# Nanobody design against a Campylobacter aminoglycoside acetyltransferase

The target is aminoglycoside N(3)-acetyltransferase from Campylobacter pinnipediorum, possibly a single domain of it.

Target sequence: MIVSYFVDSLKINKGDIILLTGDLTSLLLKIIQKNNNKKIIIKIINQIIDIIIKKIGKDGTLLIHAFNWDFCKGLAFDIKRSKCQTGILGKIALEREDFLRTQHPIYSFAVYGKYAYYLSNLNNKGSFSCDSPFGFLHKKNGKQIIIDMSLKDSFTFSHYVETINNVSYRFNKTFTALYTDIENKTEIRQYDMYVRNLELGVINNIEPLENIFIQNKAMCIDYFYGIKIRTVNLAMAFDIIENDIINNKAKNLYQIIKK

Starting nanobody, numbered sequentially rather than by an antibody scheme: QVQLVESGGGLVQAGGSLRLSCAASGSSFRSNIMGWYRQAPGKQRELVAAITTSGNTNYADSVKGRFTISRDNAKNTVYLQMNSLKPGDTAVYYCNLLSLSGYDIKLYWGQGTQVTVSS

In silico complex, binder last:
Amino acid sequence: MIVSYFVDSLKINKGDIILLTGDLTSLLLKIIQKNNNKKIIIKIINQIIDIIIKKIGKDGTLLIHAFNWDFCKGLAFDIKRSKCQTGILGKIALEREDFLRTQHPIYSFAVYGKYAYYLSNLNNKGSFSCDSPFGFLHKKNGKQIIIDMSLKDSFTFSHYVETINNVSYRFNKTFTALYTDIENKTEIRQYDMYVRNLELGVINNIEPLENIFIQNKAMCIDYFYGIKIRTVNLAMAFDIIENDIINNKAKNLYQIIKK
Amino acid sequence: QVQLVESGGGLVQAGGSLRLSCAASGSSFRSNIMGWYRQAPGKQRELVAAITTSGNTNYADSVKGRFTISRDNAKNTVYLQMNSLKPGDTAVYYCNLLSLSGYDIKLYWGQGTQVTVSS
């Protein structure tokens, strides 16, 4: 009952392409009354996913972050077995038989729906390249729904825009490790990530974008029983961030902090 | 390893007050729910009150207006102020911590503290 009301409060239309992100802790506080165990929590999270899938319908697509940074450390990636390090939504989505995983070993996604097969076959070498799932979200006018999290903690899409515009405070770094594919074949592979220039003291600082997104109607904020929900139009967010890079020296994207 | 250390239980007359405390040691989670459940003999364990790291609360209907949950994030400690106690509040009260961070759902329980309310 309350799970259905929660999902109804999200801005979901039939045929939507949705990147779902968030922290479910406050929602669970509202739902769990008598029993507090793992089985009930897993059931609730699956119910959320099931209702979203029903609402987007047969022409919709759902993406969930399933990132893993072990490959950056030289550790092996196995597309069927490597864990999601970005939270419980991605972990549960990867355990479902109706979800596929995209191939990039660092910035992978759990995906369902019309474009799931297409997304699972993307062979992007760059984490944030135009041929990545981030590029797909941009080109297909995807939306990101952010449950109870700040842009700082959830809006990885900004790095796609930085990559497309070749910002000077990041650079491409190559990582090499063992990769096991869906056919259980293992080989050494190289993948890229557009990383911060740590020697310059670069840190991400995208909090200034929140008011800009709201003022330009690229983002709206809704509340469900005090739980903040952000909805971001990714094509509009792309244009706003690109303008900041080109015409404002990316001042709303990063800071330099030195000793 | 997270350990939950409870204190503050005891015997009190109806209409009295007690304050329960529970300190979490061994881990600091970015976002969690801490709270209190209670179980009377022969009954199911039920939520009494819970609070998130950000301060959002939930109370059982039977204790609203009488009990107040609060937390001190710096001390990783949750408190339950229990006023206007009734004999029906007699139970073992358990501290609970729930975190959804990382790869797993992490759930911890205290050993429980007895609260007895005499008429």

All structures and binding outcomes here are predicted, and none has been measured.

## 1. I105F

The binder's Ile105, in CDR3, packs against target Lys38, Ile41, Ile42 and Ile88, and its backbone hydrogen-bonds to Lys38. The I105F variant is predicted to bind worse than the starting design, which remains the incumbent. Phenylalanine reaches the same residues but loses that bond, and a backbone bond from binder Leu47 to target Gln33 also goes. The ring may be too bulky to let the loop sit closely.

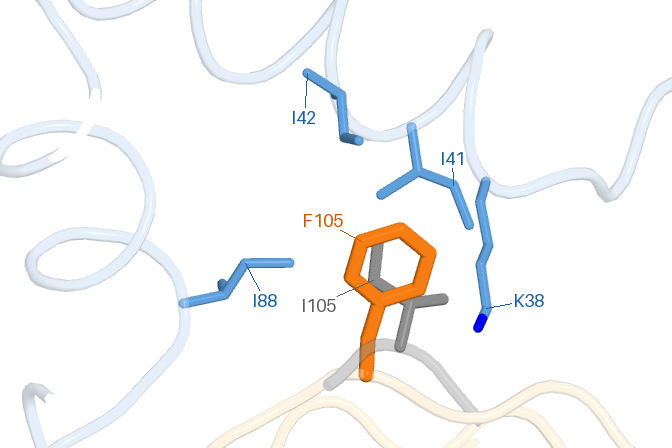
I105F beside target Lys38, Ile41, Ile42 and Ile88, with the old side chain gray, the new one orange and target residues blue. The close-ups each come from a single predicted structure, whose polar contacts are dashed; a bond that most other predictions lack is treated as absent in the text.

## 2. I33K+L98Q

Binder Ile33, in CDR1, rests on target Thr25 and Leu29, while Leu98, in CDR3, meets target Ile41. Computationally, this design binds far less favorably than the incumbent. It has no reliable pose. Both substitutions put polar groups against largely hydrophobic helical surface, and either could be responsible.

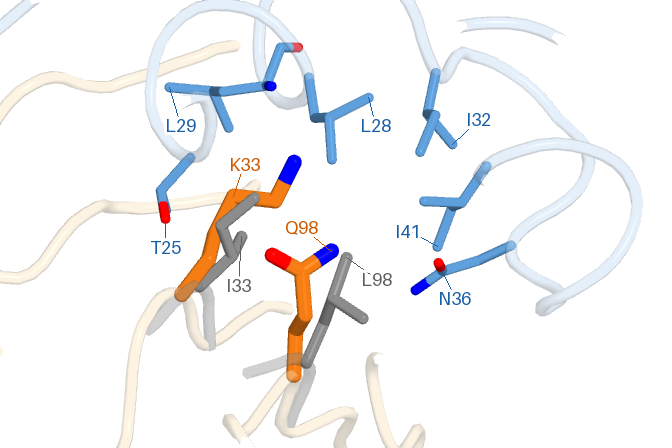
I33K+L98Q laid onto the earlier pose, near target Thr25, Leu29 and Ile41.

## 3. L100N+L107G

In the binder's CDR3, Leu100 contacts target Leu24 and Leu28, and Leu107 lies against target Asn36 and Asn37. The pair is predicted to impair binding severely. The model cannot place this binder with confidence, plausibly because a small amide and a glycine cannot replace the packing of two leucines.

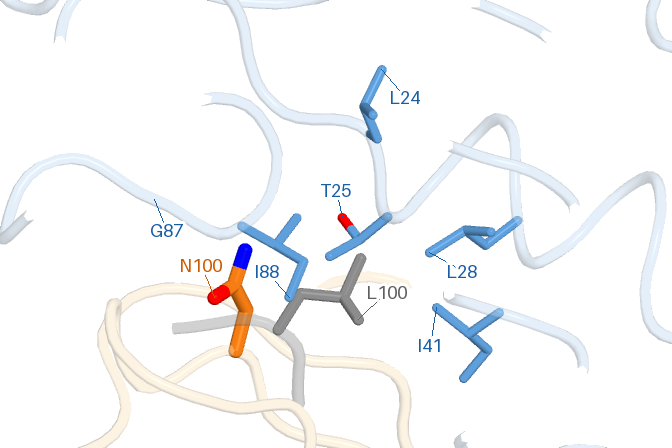
L100N with target Leu24, Leu28 and Ile88.

## 4. T52I

Binder Thr52, in CDR2, touches target Leu29. The T52I variant's predicted engagement with the target intensifies, and it becomes the incumbent. Isoleucine covers target Thr25 and Ser26 as well as Leu29, and binder Tyr37 picks up target Asn35. Hydrogen bonds from binder Ser31, Leu47 and Asn56 disappear, so broader nonpolar packing on this helix appears to outweigh them.

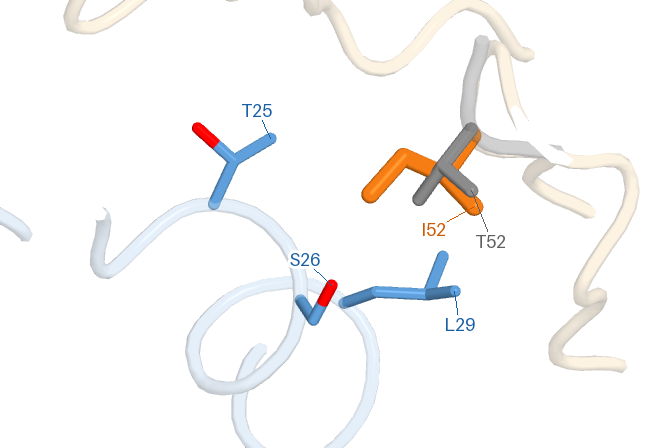
T52I against target Thr25, Ser26 and Leu29.

## 5. L100E+G102Y

In the incumbent's CDR3, Leu100 sits against target Leu24, Leu28 and Ile88, and Gly102 shares a backbone hydrogen bond with target Gly87. In this binder, L100E+G102Y sharply reduces predicted binding. No dependable pose emerges. Glutamate would bury a charge among aliphatic side chains, and tyrosine may crowd the close approach of the backbones.

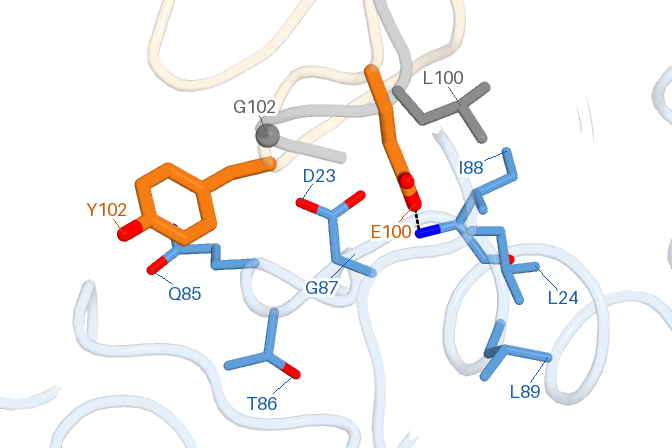
L100E+G102Y near target Leu24, Gly87 and Ile88.

## 6. I33T+I105R

Binder Ile33 now contacts target Thr25, Leu28 and Leu29, while Ile105 retains its place among target Lys38, Ile41, Ile42 and Ile88. The variant is expected to bind much worse than the incumbent. Its placement is uncertain. Threonine offers less nonpolar surface, and arginine would bring positive charge into a hydrophobic patch beside a lysine, so both are plausible causes.

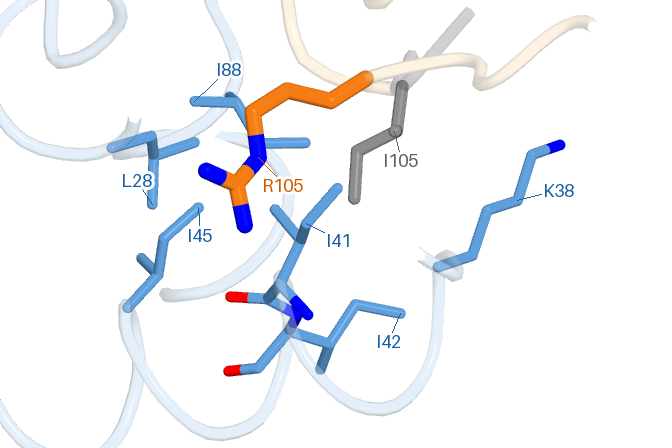
I105R laid onto the earlier pose, among target Lys38, Ile41, Ile42 and Ile88.

## 7. S31F+I33E

In the binder's CDR1, Ser31 grazes target Asp23 and Thr25, and Ile33 covers target Thr25, Leu28 and Leu29. In the calculations, this design compares very unfavorably with the incumbent. Phe31 finds no lasting partner, while Glu33 keeps only Thr25 and lies close to the like-charged Asp23. The binder shifts, and its framework residues Tyr37 and Leu47 lose their packing on the target's Gln33–Asn35 loop. Repulsion and lost leucine contacts probably contribute.

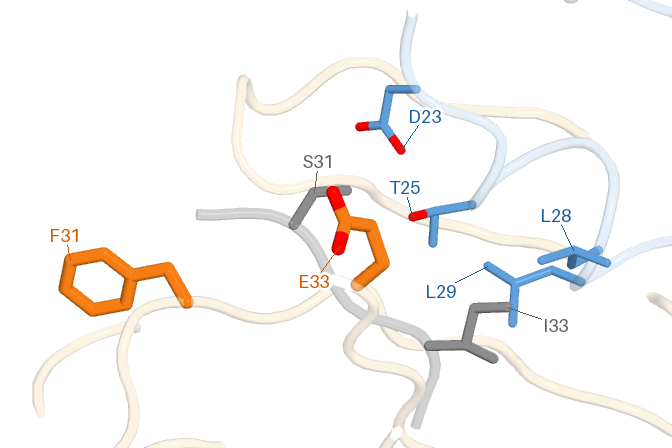
S31F+I33E near target Asp23, Thr25, Leu28 and Leu29.

## 8. S31R+N56D

Binder Ser31 only brushes target Asp23 and Thr25, and Asn56, in CDR2, makes marginal contact with target Leu29. Together the substitutions improve predicted binding, and this design takes over as incumbent, keeping T52I. Arg31 hydrogen-bonds to target Ser26 and forms a salt bridge with target Asp148, whereas Asp56 stays peripheral. Arginine's reach and charge offer the likelier explanation, though neither substitution is tested alone.

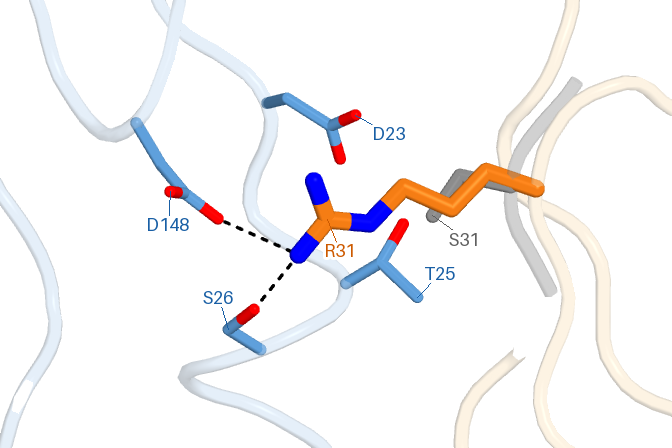
S31R with target Asp23, Thr25, Ser26 and Asp148.

## 9. Y103E+I105F

Binder Tyr103, in CDR3, lies against target Lys83 and Gln85, and Ile105 occupies the patch between target Lys38, Ile41, Ile42 and Ile88. The variant's modelled engagement fades relative to the incumbent. Glu103 hydrogen-bonds to Gln85 but gives up Lys83. Phe105 loses Ile42 and the backbone bond to Lys38, and its showing in design 1 makes it the stronger suspect.

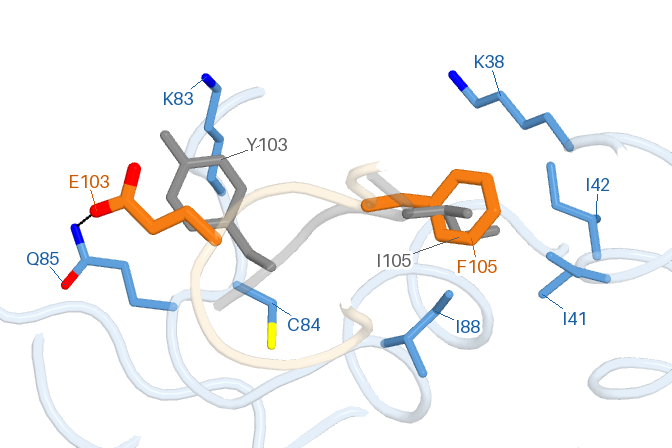
Y103E+I105F near target Lys38, Ile41, Ile42, Lys83, Gln85 and Ile88.

## 10. I52V+L107R

Binder Ile52 spans target Thr25, Ser26 and Leu29, and Leu107 lines target Asn36, Asn37 and Lys38. This combination greatly reduces computed binding. Valine keeps the same partners, but Arg107 engages only Asn36, despite forming hydrogen bonds there. Binder Arg31 also loses target Ser26 and Asp148, and Ile33 leaves target Leu28. Arginine may be unwelcome beside Lys38, although the smaller valine could share the blame.

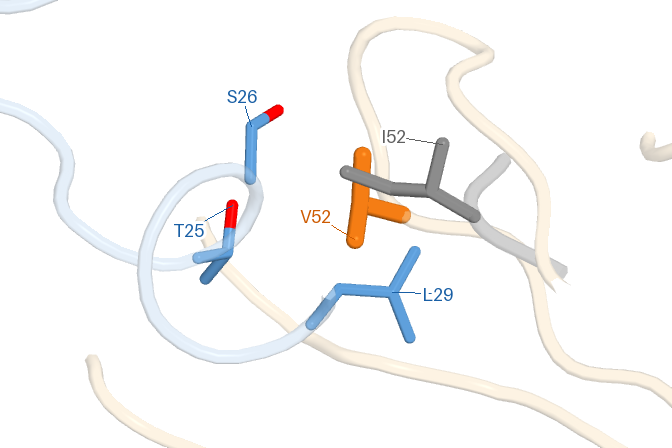
I52V against target Thr25, Ser26 and Leu29.

## 11. S28K+G102P

Binder Ser28, in CDR1, has no persistent target contact, and Gly102 now just skims target Gly87 and Ile88. The variant is predicted to bind about as well as the incumbent, which stays in place. Lys28 remains unengaged, and Pro102 lightly touches the target's Gln85–Gly87 stretch. Neither seems to add or remove much.

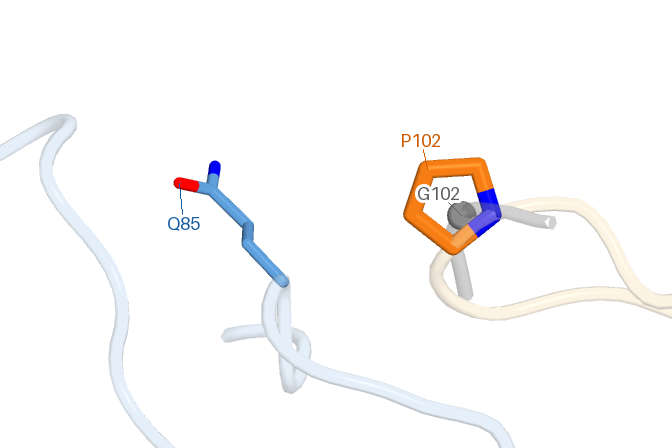
G102P beside target Gln85.

## 12. L107G

Binder Leu107 packs along target Asn36, Asn37 and Lys38. Computationally, the L107G design binds less favorably than the incumbent. Glycine holds no steady contact, binder Tyr37 loses target Asn35, and Ile105 loses its backbone bond to target Lys38. Leucine apparently both covers this polar stretch and steadies neighboring contacts.

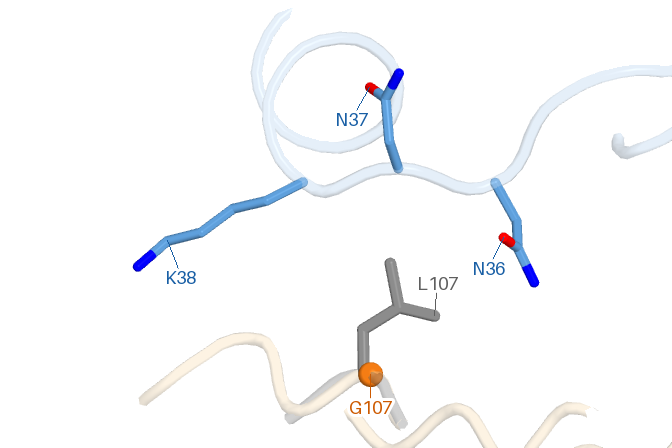
L107G beside target Asn36, Asn37 and Lys38.

## 13. I105F

This substitution returns on an incumbent carrying S31R+T52I+N56D, where Ile105 still meets target Lys38, Ile41, Ile42 and Ile88. It again impairs predicted binding. Phenylalanine keeps those neighbors and binder Leu100 gains target Thr25, but the backbone bond to Lys38 is absent. The repeat suggests a local problem of side-chain shape.

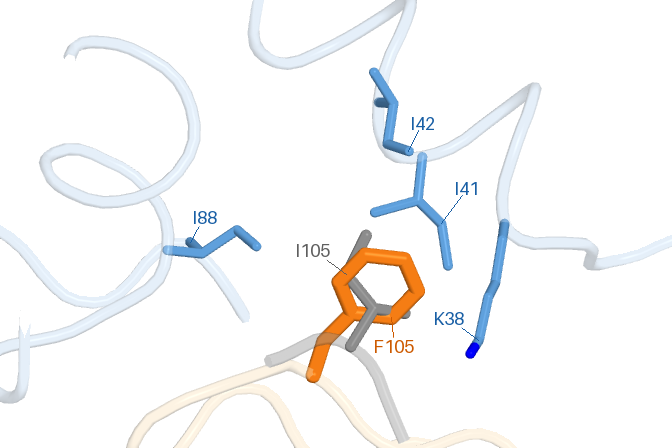
I105F among target Lys38, Ile41, Ile42 and Ile88.

## 14. I52W+G102S

Binder Ile52 lies on target Thr25, Ser26 and Leu29, while Gly102 has only glancing contact with target Gly87 and Ile88. The variant's expected engagement falls steeply. No convincing pose is found. Tryptophan may be too large to fit against the helix, but an effect of serine on the CDR3 loop cannot be excluded.

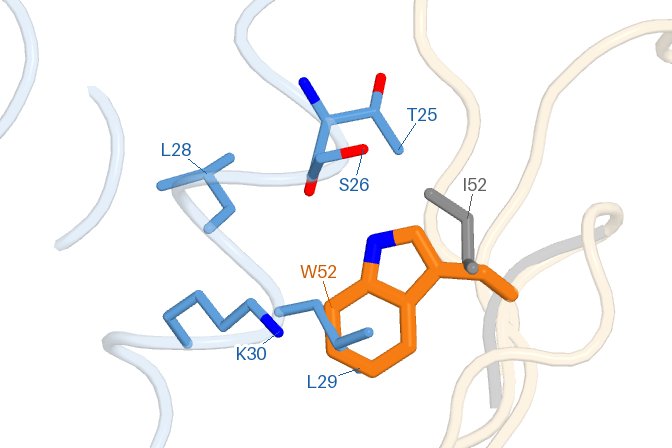
I52W laid onto the earlier pose, near target Thr25, Ser26 and Leu29.

## 15. T53I+I105F

Binder Thr53, in CDR2, makes no sustained contact, whereas Ile105 packs on target Lys38, Ile41, Ile42 and Ile88. In this binder, T53I+I105F reduces predicted binding. Ile53 also stays off the target, and Phe105 again lacks the backbone bond to Lys38. Binder Arg31 loses target Ser26 and Asp148, and Tyr37 loses target Lys34. I105F could account for the decline, leaving the effect of T53I unclear.

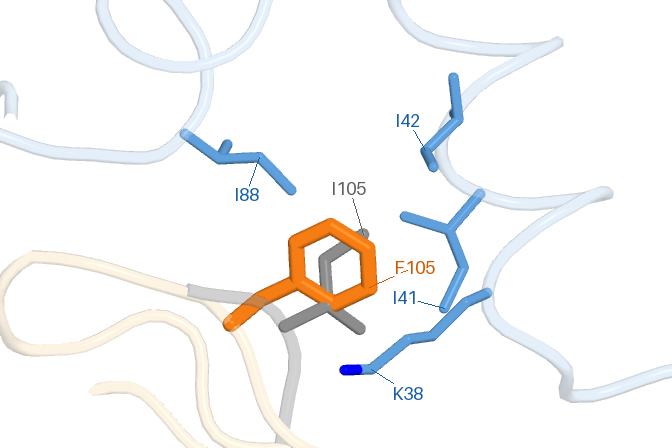
I105F with target Lys38, Ile41, Ile42 and Ile88.

## 16. G102P+Y103E

Binder Gly102 sits at the fringe of target Gly87 and Ile88, and Tyr103 rests on target Lys83 and Gln85. The variant is modelled to bind about as well as the incumbent and is not carried forward. Pro102 makes a backbone hydrogen bond with Gly87, while Glu103 retains only Gln85. Either the aromatic ring is dispensable or the two effects cancel.

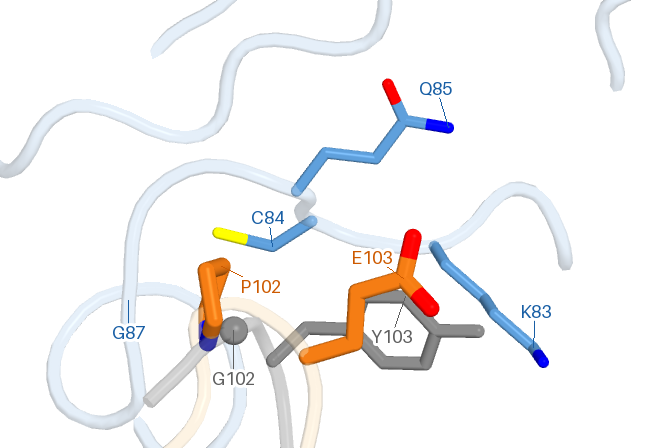
G102P+Y103E near target Lys83, Gln85 and Gly87.

## 17. A50V

Binder Ala50, in CDR2, lies just within reach of target Leu29. Computationally, the A50V design compares unfavorably with the incumbent. Valine packs more fully on Leu29, but binder Tyr37 loses target Lys34. The added bulk may nudge the framework away, though the contacts do not settle the cause.

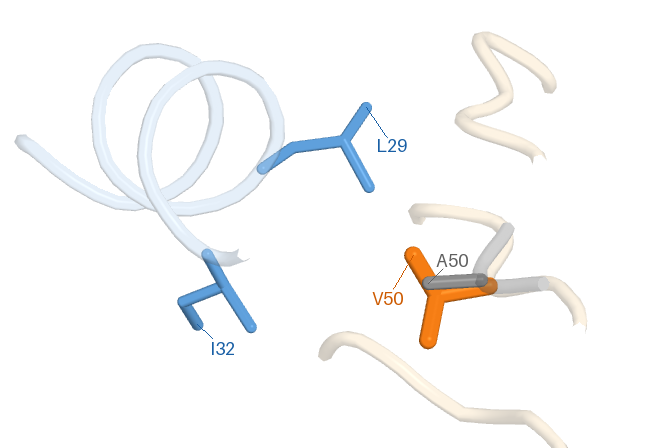
A50V beside target Leu29 and Ile32.

## The best design and what the target wants

The best design carries S31R+T52I+N56D, from designs 4 and 8. It is predicted to bind far better than the starting nanobody, with a confidently modelled interface.

Its sequence: QVQLVESGGGLVQAGGSLRLSCAASGSSFRRNIMGWYRQAPGKQRELVAAIITSGDTNYADSVKGRFTISRDNAKNTVYLQMNSLKPGDTAVYYCNLLSLSGYDIKLYWGQGTQVTVSS

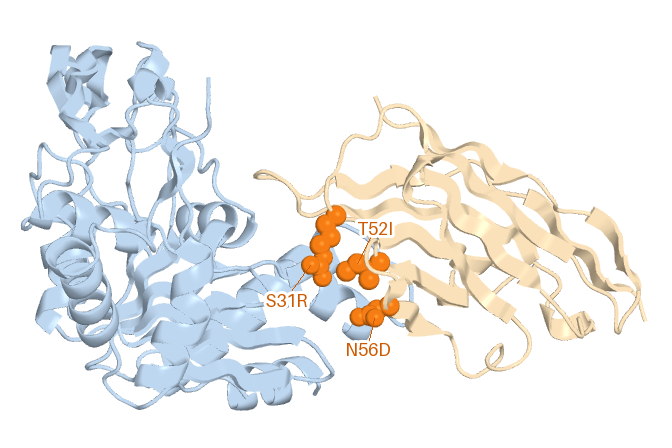
The whole final complex, with the target pale blue, the binder pale orange and side chains that differ from the start as orange spheres.

The predictions favor medium-sized aliphatic side chains against the target's helices. Binder Ile33 and Ile52 cover the face around target Thr25 and Leu29, while Leu98, Leu100 and Ile105 meet the hydrophobic surface formed by target Leu24, Leu28, Ile41, Ile42 and Ile88. Binder Leu107 supports the contact with target Asn36–Lys38. Single substitutions support the choices at 52, 105 and 107, while the evidence for 33, 98 and 100 comes from pairs.

Polar interactions appear to belong around this core. The favored design has Arg31 reaching target Ser26 and Asp148, with hydrogen bonds from binder Asn58 to the target Leu29 backbone, from Asn96 to target Asn36, and from the Ile105 backbone to target Lys38. Framework residues Tyr37, Arg45, Leu47 and Trp109 hold the target's Gln33–Asn36 loop. Binder positions 28, 102 and 103 tolerate some changes without predicted gain.

The predictions argue against charged or polar replacements in the core, removing the side chain at binder position 107, and adding bulk with Phe105, Val50 or probably Trp52. This target appears to want closely fitted nonpolar packing that leaves the surrounding contacts room to form.